The target was an MmcQ/YjbR family DNA-binding protein from Bacteroidota, possibly a single domain of it. The site comprised a helix near the N terminus, several strands and their adjoining loops. The binder was an antibody Fv, numbered here sequentially along each chain.

Target sequence: MTLEDLRQTCISLPHVTEDVKYGTDLCFSIGNKIFCGTRIEGPFRTGIKCEESDFAHLVEREGIVPMPRLSKTFWIRIEKANSLTPAEWKNYLRKSYALVLSTLPLKVRQSLK

Starting binder: VH: QITLKESGPTLVKPTQTLTLTCTFSGFSLSSSDSFVSWIRQPPGKALEWLASILYIDLKKNNPSLKSRLTVTKDTSKNQVVLTMTNMDPVDTATYYCARFGLAGDENYVILVWGQGTLVTVSS VL: DIQMTQSPSSLSTSVGDRVTITCRASQGIIDLLAWYQQKPGKAPKLLIYAADSLQSGVASRFSGSGSGTDFTFTISSLQPEDVATYFCQQDYAMPYTFGQGTKLEIK

The predicted pose of the binder on its target:
């Protein structure tokens, strides 16, 4: 998974916006809430939100840790791109998007449709 | 070691287009991992971020300057180019190019600055 | 846009004195604040990053503290070579914004 592959996967989802935040992190949002952030410059680092059950087993993998300050909301930090297969990357990116979308106020969700 | 140098005209008339070039030494823009910014400083005033460009051709401009700014890369010349249209005397400033760099183990901050070039806009 | 409000705008004090400069962000920026020194006619030089971390090669008399919206930069014992303008900068979100600076002089 390259930065460009990750970016194309994220921006292909409906209504996704991208912006640079937290220094040089490329952040992908739905309804102004981030569902994926990835480091542009320096060692690979990508953060995504997980379901609780996925969080529990993913953080045991080499290269995946609980995201600092966000582990209680089941955010993980992936520090090695090969800690997930290409299929797993697509799956967990789409899940993160769906989880964050579900947290948006109903009025906001309806305006996106 | 990485160095940056700004070049271009030092005097521009109102309404003209300014083109500034940032040339890199000790680093190749043809590789990934470059995040280059243009920043200006009017005499005696605060620095103002203008625009940034990444290797993946992601470009971000300061919204206060609307569509006046264009930033591009020329990787064959190891250069980043800023174009700013419709110059006005208020745009008189020292223009810097800058690059993010590593501070400590994992912090990327604006670290490497060019020497700056003063651009005066007057009739 | 995140406004950075810096105070004082100028400061005149004696060699050996402790200097304190503050920076306030118009919204929370966590610790994503840097402090720069700029001498006349020169490009800025990074002193402090991540609010409180000293950049490599920078003298230990320089320090920073704070998080959220309120940040402080300190020179523990002012030296003659510290005459410069100091400013903060946030990189929490674009547009990146800078404090207007504090001009530091020696009496």

Nothing was measured in the laboratory; all structures and effects on binding were computed.

In the starting model, the light chain lay against target Val20, Tyr22 and Gly23. Heavy-chain CDR-H1 touched target Val20 and Thr24, CDR-H2 reached Leu3, Glu18, Leu26 and Ile40, and CDR-H3 met Gly23, Thr24, Glu41 to Pro43, and Arg45. Each candidate was made from, and compared with, the best design so far, termed the incumbent.

The first candidate combined heavy-chain Phe35Tyr + light-chain Tyr92Ile. Phe35 had rested on target Val20 and Thr24, while Tyr92 lay against target Tyr22 and shared a backbone hydrogen bond with it. Against the target, the variant was predicted to perform worse than the incumbent. No reliable pose emerged, and neither swap could be blamed individually.

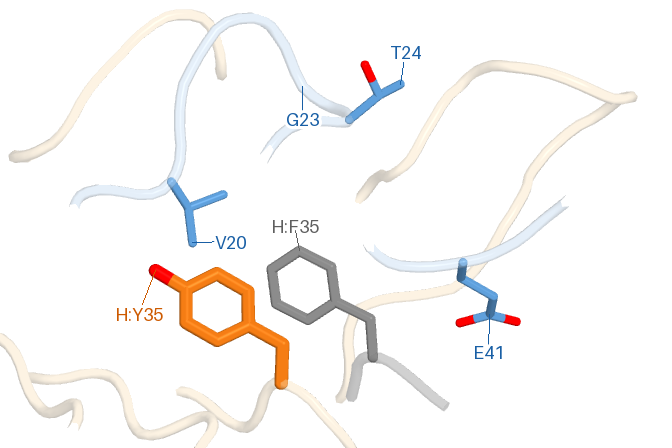
Heavy-chain Phe35Tyr near target Val20, Gly23, Thr24 and Glu41, with the old side chain gray, the new one orange and target residues blue. Here and below, any dashes link polar atoms that lie close in one sampled model; the text goes by what most predictions agree on, which may be fewer bonds.

Heavy-chain Phe100Val changed a CDR-H3 residue that covered target Gly23 and Thr24. The swap was expected to lower affinity. The complex could not be modelled with confidence, but a short, branched valine plausibly failed to cover this loop as the flat ring had.

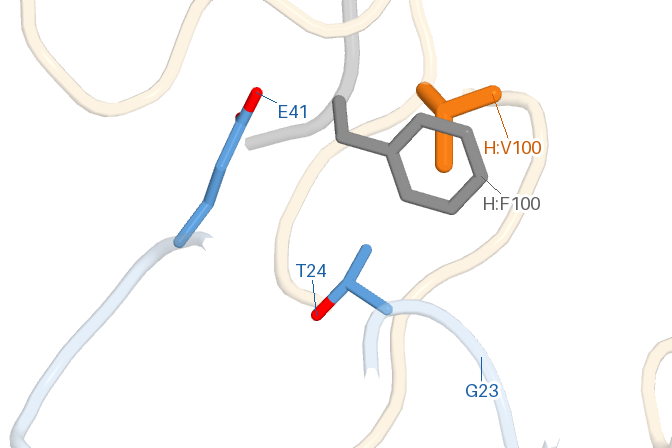
Heavy-chain Phe100Val near target Gly23, Thr24 and Glu41.

Heavy-chain Glu106Asp shortened a CDR-H3 side chain that formed a salt bridge with target Arg45. Introducing it raised predicted affinity, and the candidate became the incumbent. Asp106 paired with target Arg39 as well as Arg45, and heavy-chain Phe35 and Phe100 gained contact with target Glu41. The shorter side chain probably held its negative charge in a better position between the arginines.

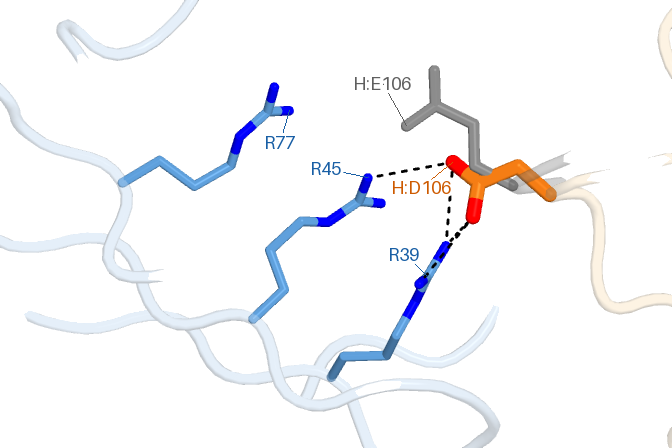
Heavy-chain Glu106Asp with target Arg39, Arg45 and Arg77.

Heavy-chain Phe35Asn replaced a CDR-H1 residue that now touched target Thr24 and Glu41, with a backbone hydrogen bond to the latter. For predicted binding, the swap was very harmful. It yielded no dependable pose; a small amide may have left the space between these target loops unfilled.

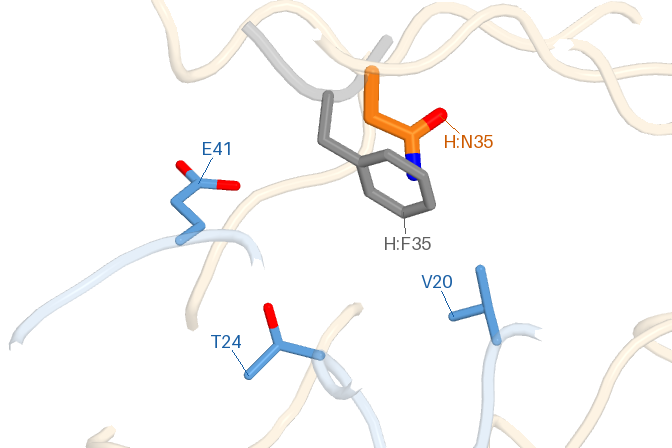
Heavy-chain Phe35Asn near target Val20, Thr24 and Glu41.

Heavy-chain Asp33Phe, also in CDR-H1, put a ring in place of an acid that only grazed target Glu41. The variant was predicted to perform far worse than the incumbent. Its placement was uncertain, and the marginal original contact did not explain the loss, although the added bulk may have been hard to accommodate.

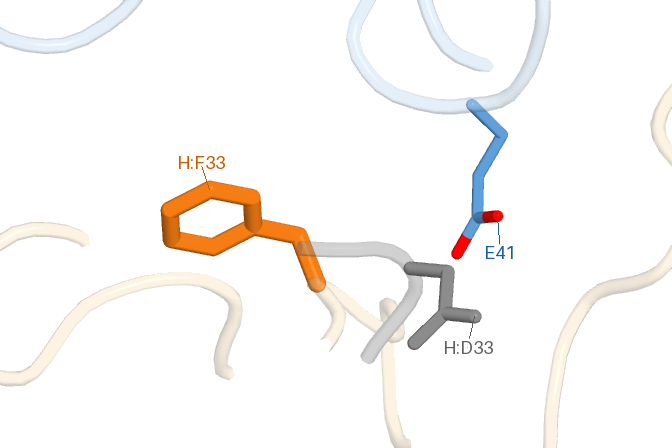
Heavy-chain Asp33Phe laid onto the earlier design's pose, beside target Glu41.

Heavy-chain Asp33Tyr replaced the same aspartate at the fringe of target Glu41. This swap was expected to lower affinity. Tyr33 reached target Leu3 and heavy-chain Tyr108 met Thr24, but heavy-chain Ile56 lost contact with target Glu4, as did Phe100 with Glu41. Fitting a ring here apparently disturbed more useful packing elsewhere.

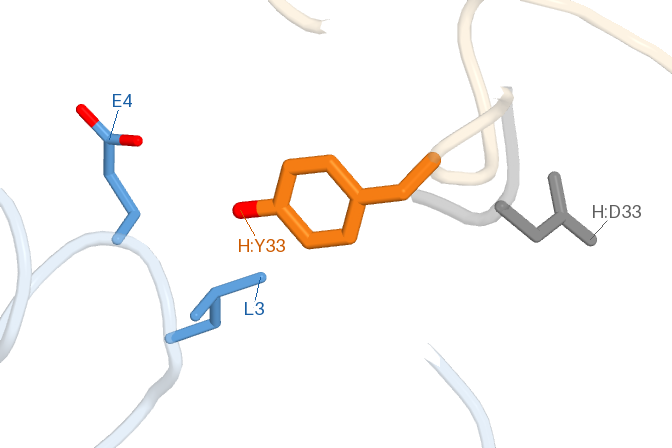
Heavy-chain Asp33Tyr near target Leu3 and Glu4, with the old binder laid onto the new pose.

Light-chain Tyr92Phe removed the hydroxyl from the CDR-L3 residue that held target Tyr22 through packing and a backbone hydrogen bond. Introducing it sharply lowered predicted affinity. No trustworthy pose was obtained. The earlier contacts did not account for this, since phenylalanine could in principle have preserved them.

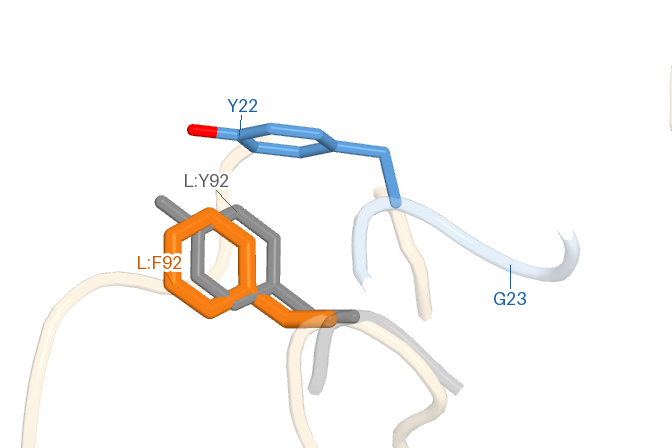
Light-chain Tyr92Phe beside target Tyr22 and Gly23.

Heavy-chain Asp106Ser removed the charge that paired with target Arg39 and Arg45. For modelled binding, the swap was harmful. Ser106 merely brushed target Thr24, and heavy-chain Phe35 lost its hold on Thr24 and Glu41, although heavy-chain Tyr108 and Leu102, respectively, gained contact with them. The new packing seemed a poor substitute for the salt bridges.

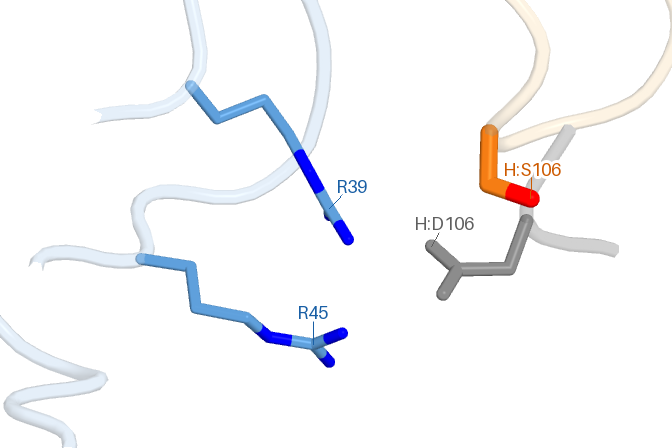
Heavy-chain Asp106Ser with target Arg39 and Arg45.

Heavy-chain Asp57Asn neutralized a CDR-H2 residue that had no persistent contact with the target. The variant was predicted to perform better than the incumbent and replaced it, carrying Asp106 along. Asn57 lay against target Glu4, hydrogen-bonded to it and made a backbone hydrogen bond to Arg7. Heavy-chain Leu58 gained target Ile40, while Ile56 left Glu4. An amide could probably approach the glutamate and donate a hydrogen bond where a carboxylate was repelled.

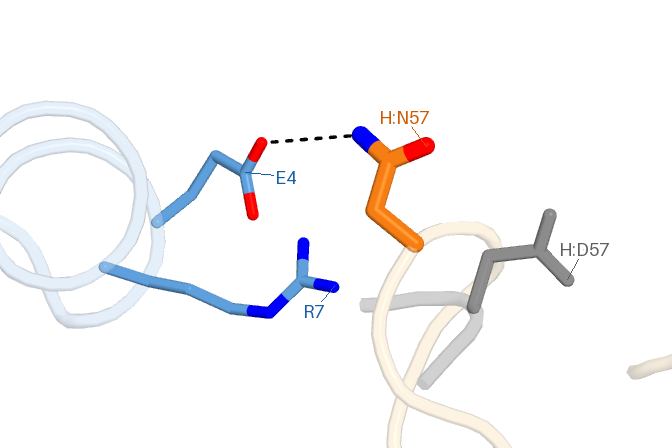
Heavy-chain Asp57Asn with target Glu4 and Arg7.

Heavy-chain Phe35Arg + light-chain Tyr92Met came next. Phe35 now touched target Ile40 and made a backbone hydrogen bond to Glu41; Tyr92 still engaged target Tyr22. Together the swaps were expected to leave affinity about intact, and the incumbent was kept. Arg35 formed a salt bridge with target Glu41 and bonded to the Gly23 backbone, while Met92 preserved the Tyr22 contacts. Heavy-chain Tyr108 and light-chain Ile30 added packing, but heavy-chain Arg99 lost its bridge to target Glu41, Asn57 its bond to Glu4 and Leu58 its contact with Ile40. Gains and losses appeared to cancel.

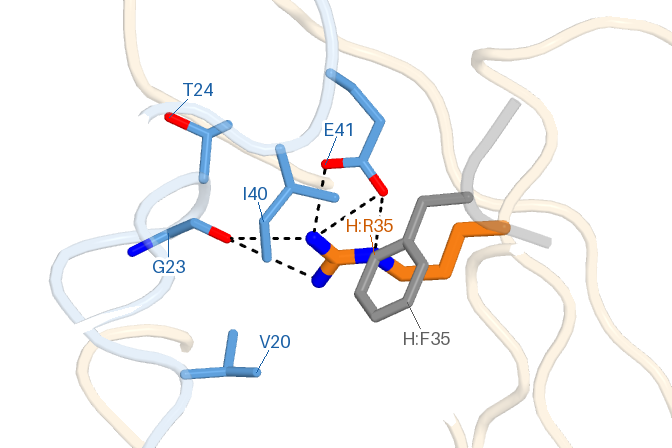
Heavy-chain Phe35Arg among target Val20, Gly23, Thr24, Ile40 and Glu41.

Heavy-chain Arg99His altered the CDR-H3 residue that formed a salt bridge with target Glu41. Introducing it greatly lowered computed affinity. The binder could not be placed reliably. Histidine, shorter and mostly uncharged at neutral pH, was presumably unable to sustain the ion pair.

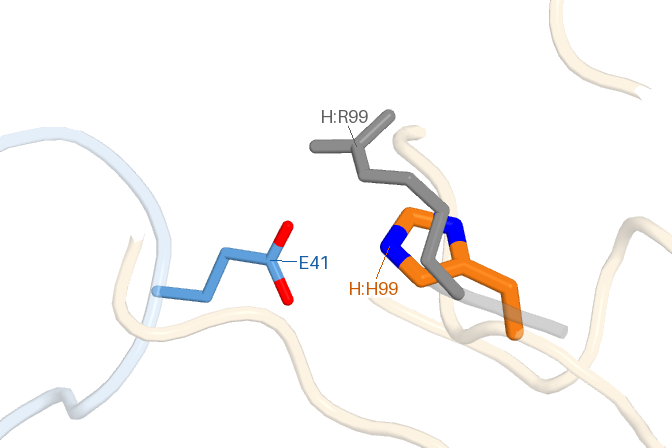
Heavy-chain Arg99His beside target Glu41.

Heavy-chain Asn57Tyr + Leu58Tyr changed adjacent CDR-H2 residues, the former bonded to target Glu4 and Arg7, the latter seated on target Leu26 and Ile40. For predicted binding, the pair was severely harmful. No convincing pose remained. The rings may have crowded this surface, but their separate effects were unresolved.

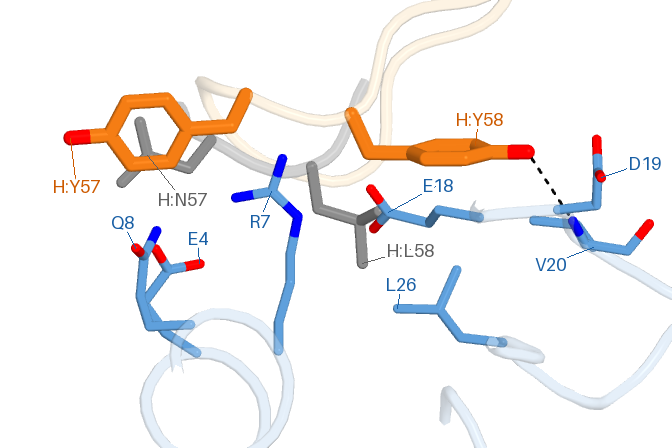
Heavy-chain Asn57Tyr + Leu58Tyr near target Glu4, Arg7, Glu18, Val20 and Leu26.

Heavy-chain Asn57Asp + light-chain Asp91Asn changed the partner of target Glu4 and Arg7, along with a CDR-L3 residue that lay on target Gly23 and bonded to it backbone to backbone. The variant was predicted to perform worse than the incumbent. The pose shifted, leaving Asp57 scarcely touching Arg7 and Asn91 scarcely touching Gly23. In the heavy chain, Ile56 gained target Leu3 and Arg7, but Phe35 lost Ile40 and Glu41, Tyr55 lost its bond to Glu4, and Asp33 approached the like-charged Glu41. Restoring the acid at position 57 probably contributed, given the earlier single swap there; the role of Asp91Asn was not isolated.

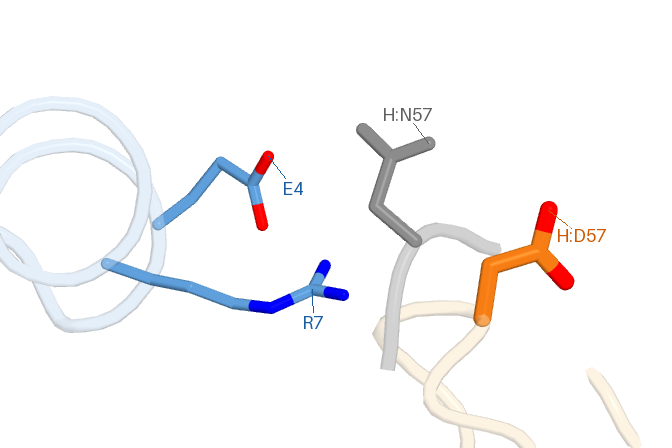
Heavy-chain Asn57Asp with target Glu4 and Arg7.

Heavy-chain Phe35Gly + light-chain Asp91Asn altered the residues that engaged target Ile40 and Glu41, and target Gly23, respectively. The swaps were expected to lower affinity substantially. No pose was well supported. Glycine would have removed packing and loosened the backbone, though the light-chain swap may also have mattered.

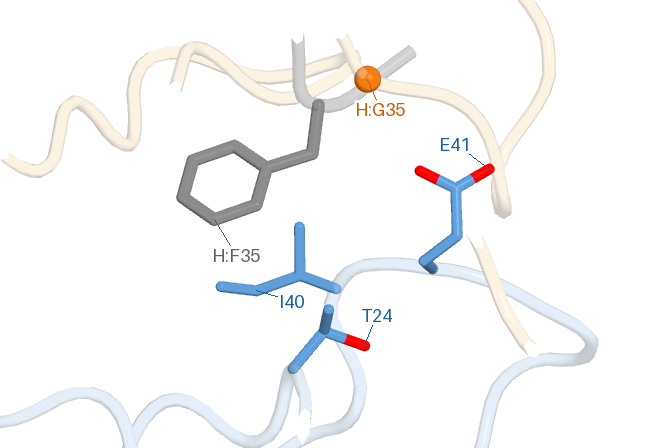
Heavy-chain Phe35Gly laid onto the earlier design's pose, near target Thr24, Ile40 and Glu41.

Heavy-chain Phe100Tyr added a hydroxyl to the ring lying against target Thr24 and Glu41. Introducing it markedly lowered predicted affinity. The binding geometry was left undetermined. Taken with the valine result, this suggested a close-fitting space that needed the ring but had little room for an extra polar group.

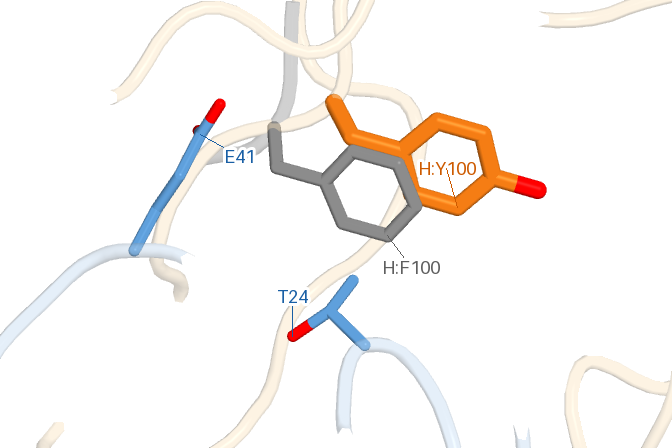
Heavy-chain Phe100Tyr beside target Thr24 and Glu41.

Heavy-chain Ser34Thr + light-chain Leu32Trp enlarged a CDR-H1 residue in faint contact with target Glu41 and a CDR-L1 residue resting on target Tyr22. For predicted binding, the pair was beneficial, and the candidate became the incumbent. Thr34 hydrogen-bonded to Glu41, and Trp32 covered target Gly23 as well as Tyr22. Threonine's branching may have oriented its hydroxyl, and the indole offered a broader surface, but neither swap could be credited alone.

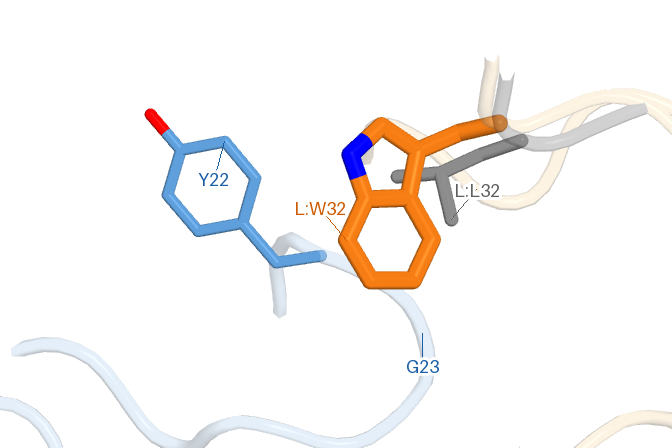
Light-chain Leu32Trp with target Tyr22 and Gly23.

The best design overall carried heavy-chain Ser34Thr + Asp57Asn + Glu106Asp and light-chain Leu32Trp. It was predicted to bind far better than the starting design, and its interface was modelled with confidence.

Final binder: VH: QITLKESGPTLVKPTQTLTLTCTFSGFSLSSSDTFVSWIRQPPGKALEWLASILYINLKKNNPSLKSRLTVTKDTSKNQVVLTMTNMDPVDTATYYCARFGLAGDDNYVILVWGQGTLVTVSS VL: DIQMTQSPSSLSTSVGDRVTITCRASQGIIDWLAWYQQKPGKAPKLLIYAADSLQSGVASRFSGSGSGTDFTFTISSLQPEDVATYFCQQDYAMPYTFGQGTKLEIK

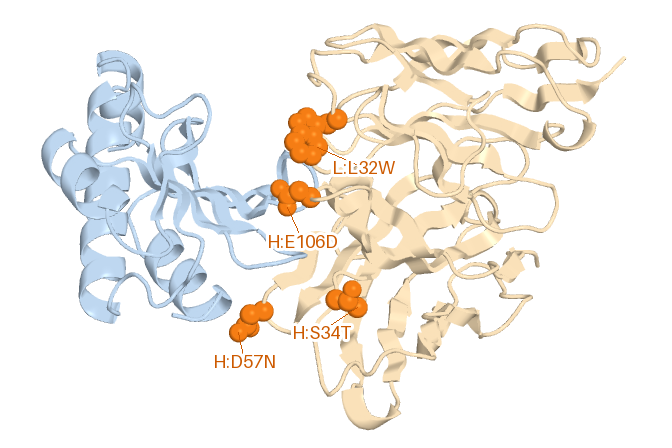
The final complex, with the target pale blue, the binder pale orange and side chains that differ from the start as orange spheres.

Overall, the predictions favored a heavy chain matched to the target's charges: a short acid at position 106 for target Arg39 and Arg45, arginine at 99 for target Glu41, and a neutral amide at 57 for target Glu4 and Arg7. They favored phenylalanine at heavy-chain 100 and a large side chain at 35, either phenylalanine or, in one paired swap, arginine. Heavy-chain Leu54 and Leu58 covered target Ile40, with Tyr55, Lys60 and Tyr108 extending the interface.

In the light chain, the favored arrangement used positions 91, 92, 94 and 96 to hydrogen-bond to the target backbone between Val20 and Gly23. Tryptophan at light-chain 32 was favored jointly with threonine at heavy-chain 34.

The predictions disfavored aromatic rings at heavy-chain 33, small residues at 35, an acid at 57, paired tyrosines at 57 and 58, and loss of charge at 99 or 106. Even exchanging phenylalanine and tyrosine, at heavy-chain 100 or light-chain 92, carried a large predicted cost.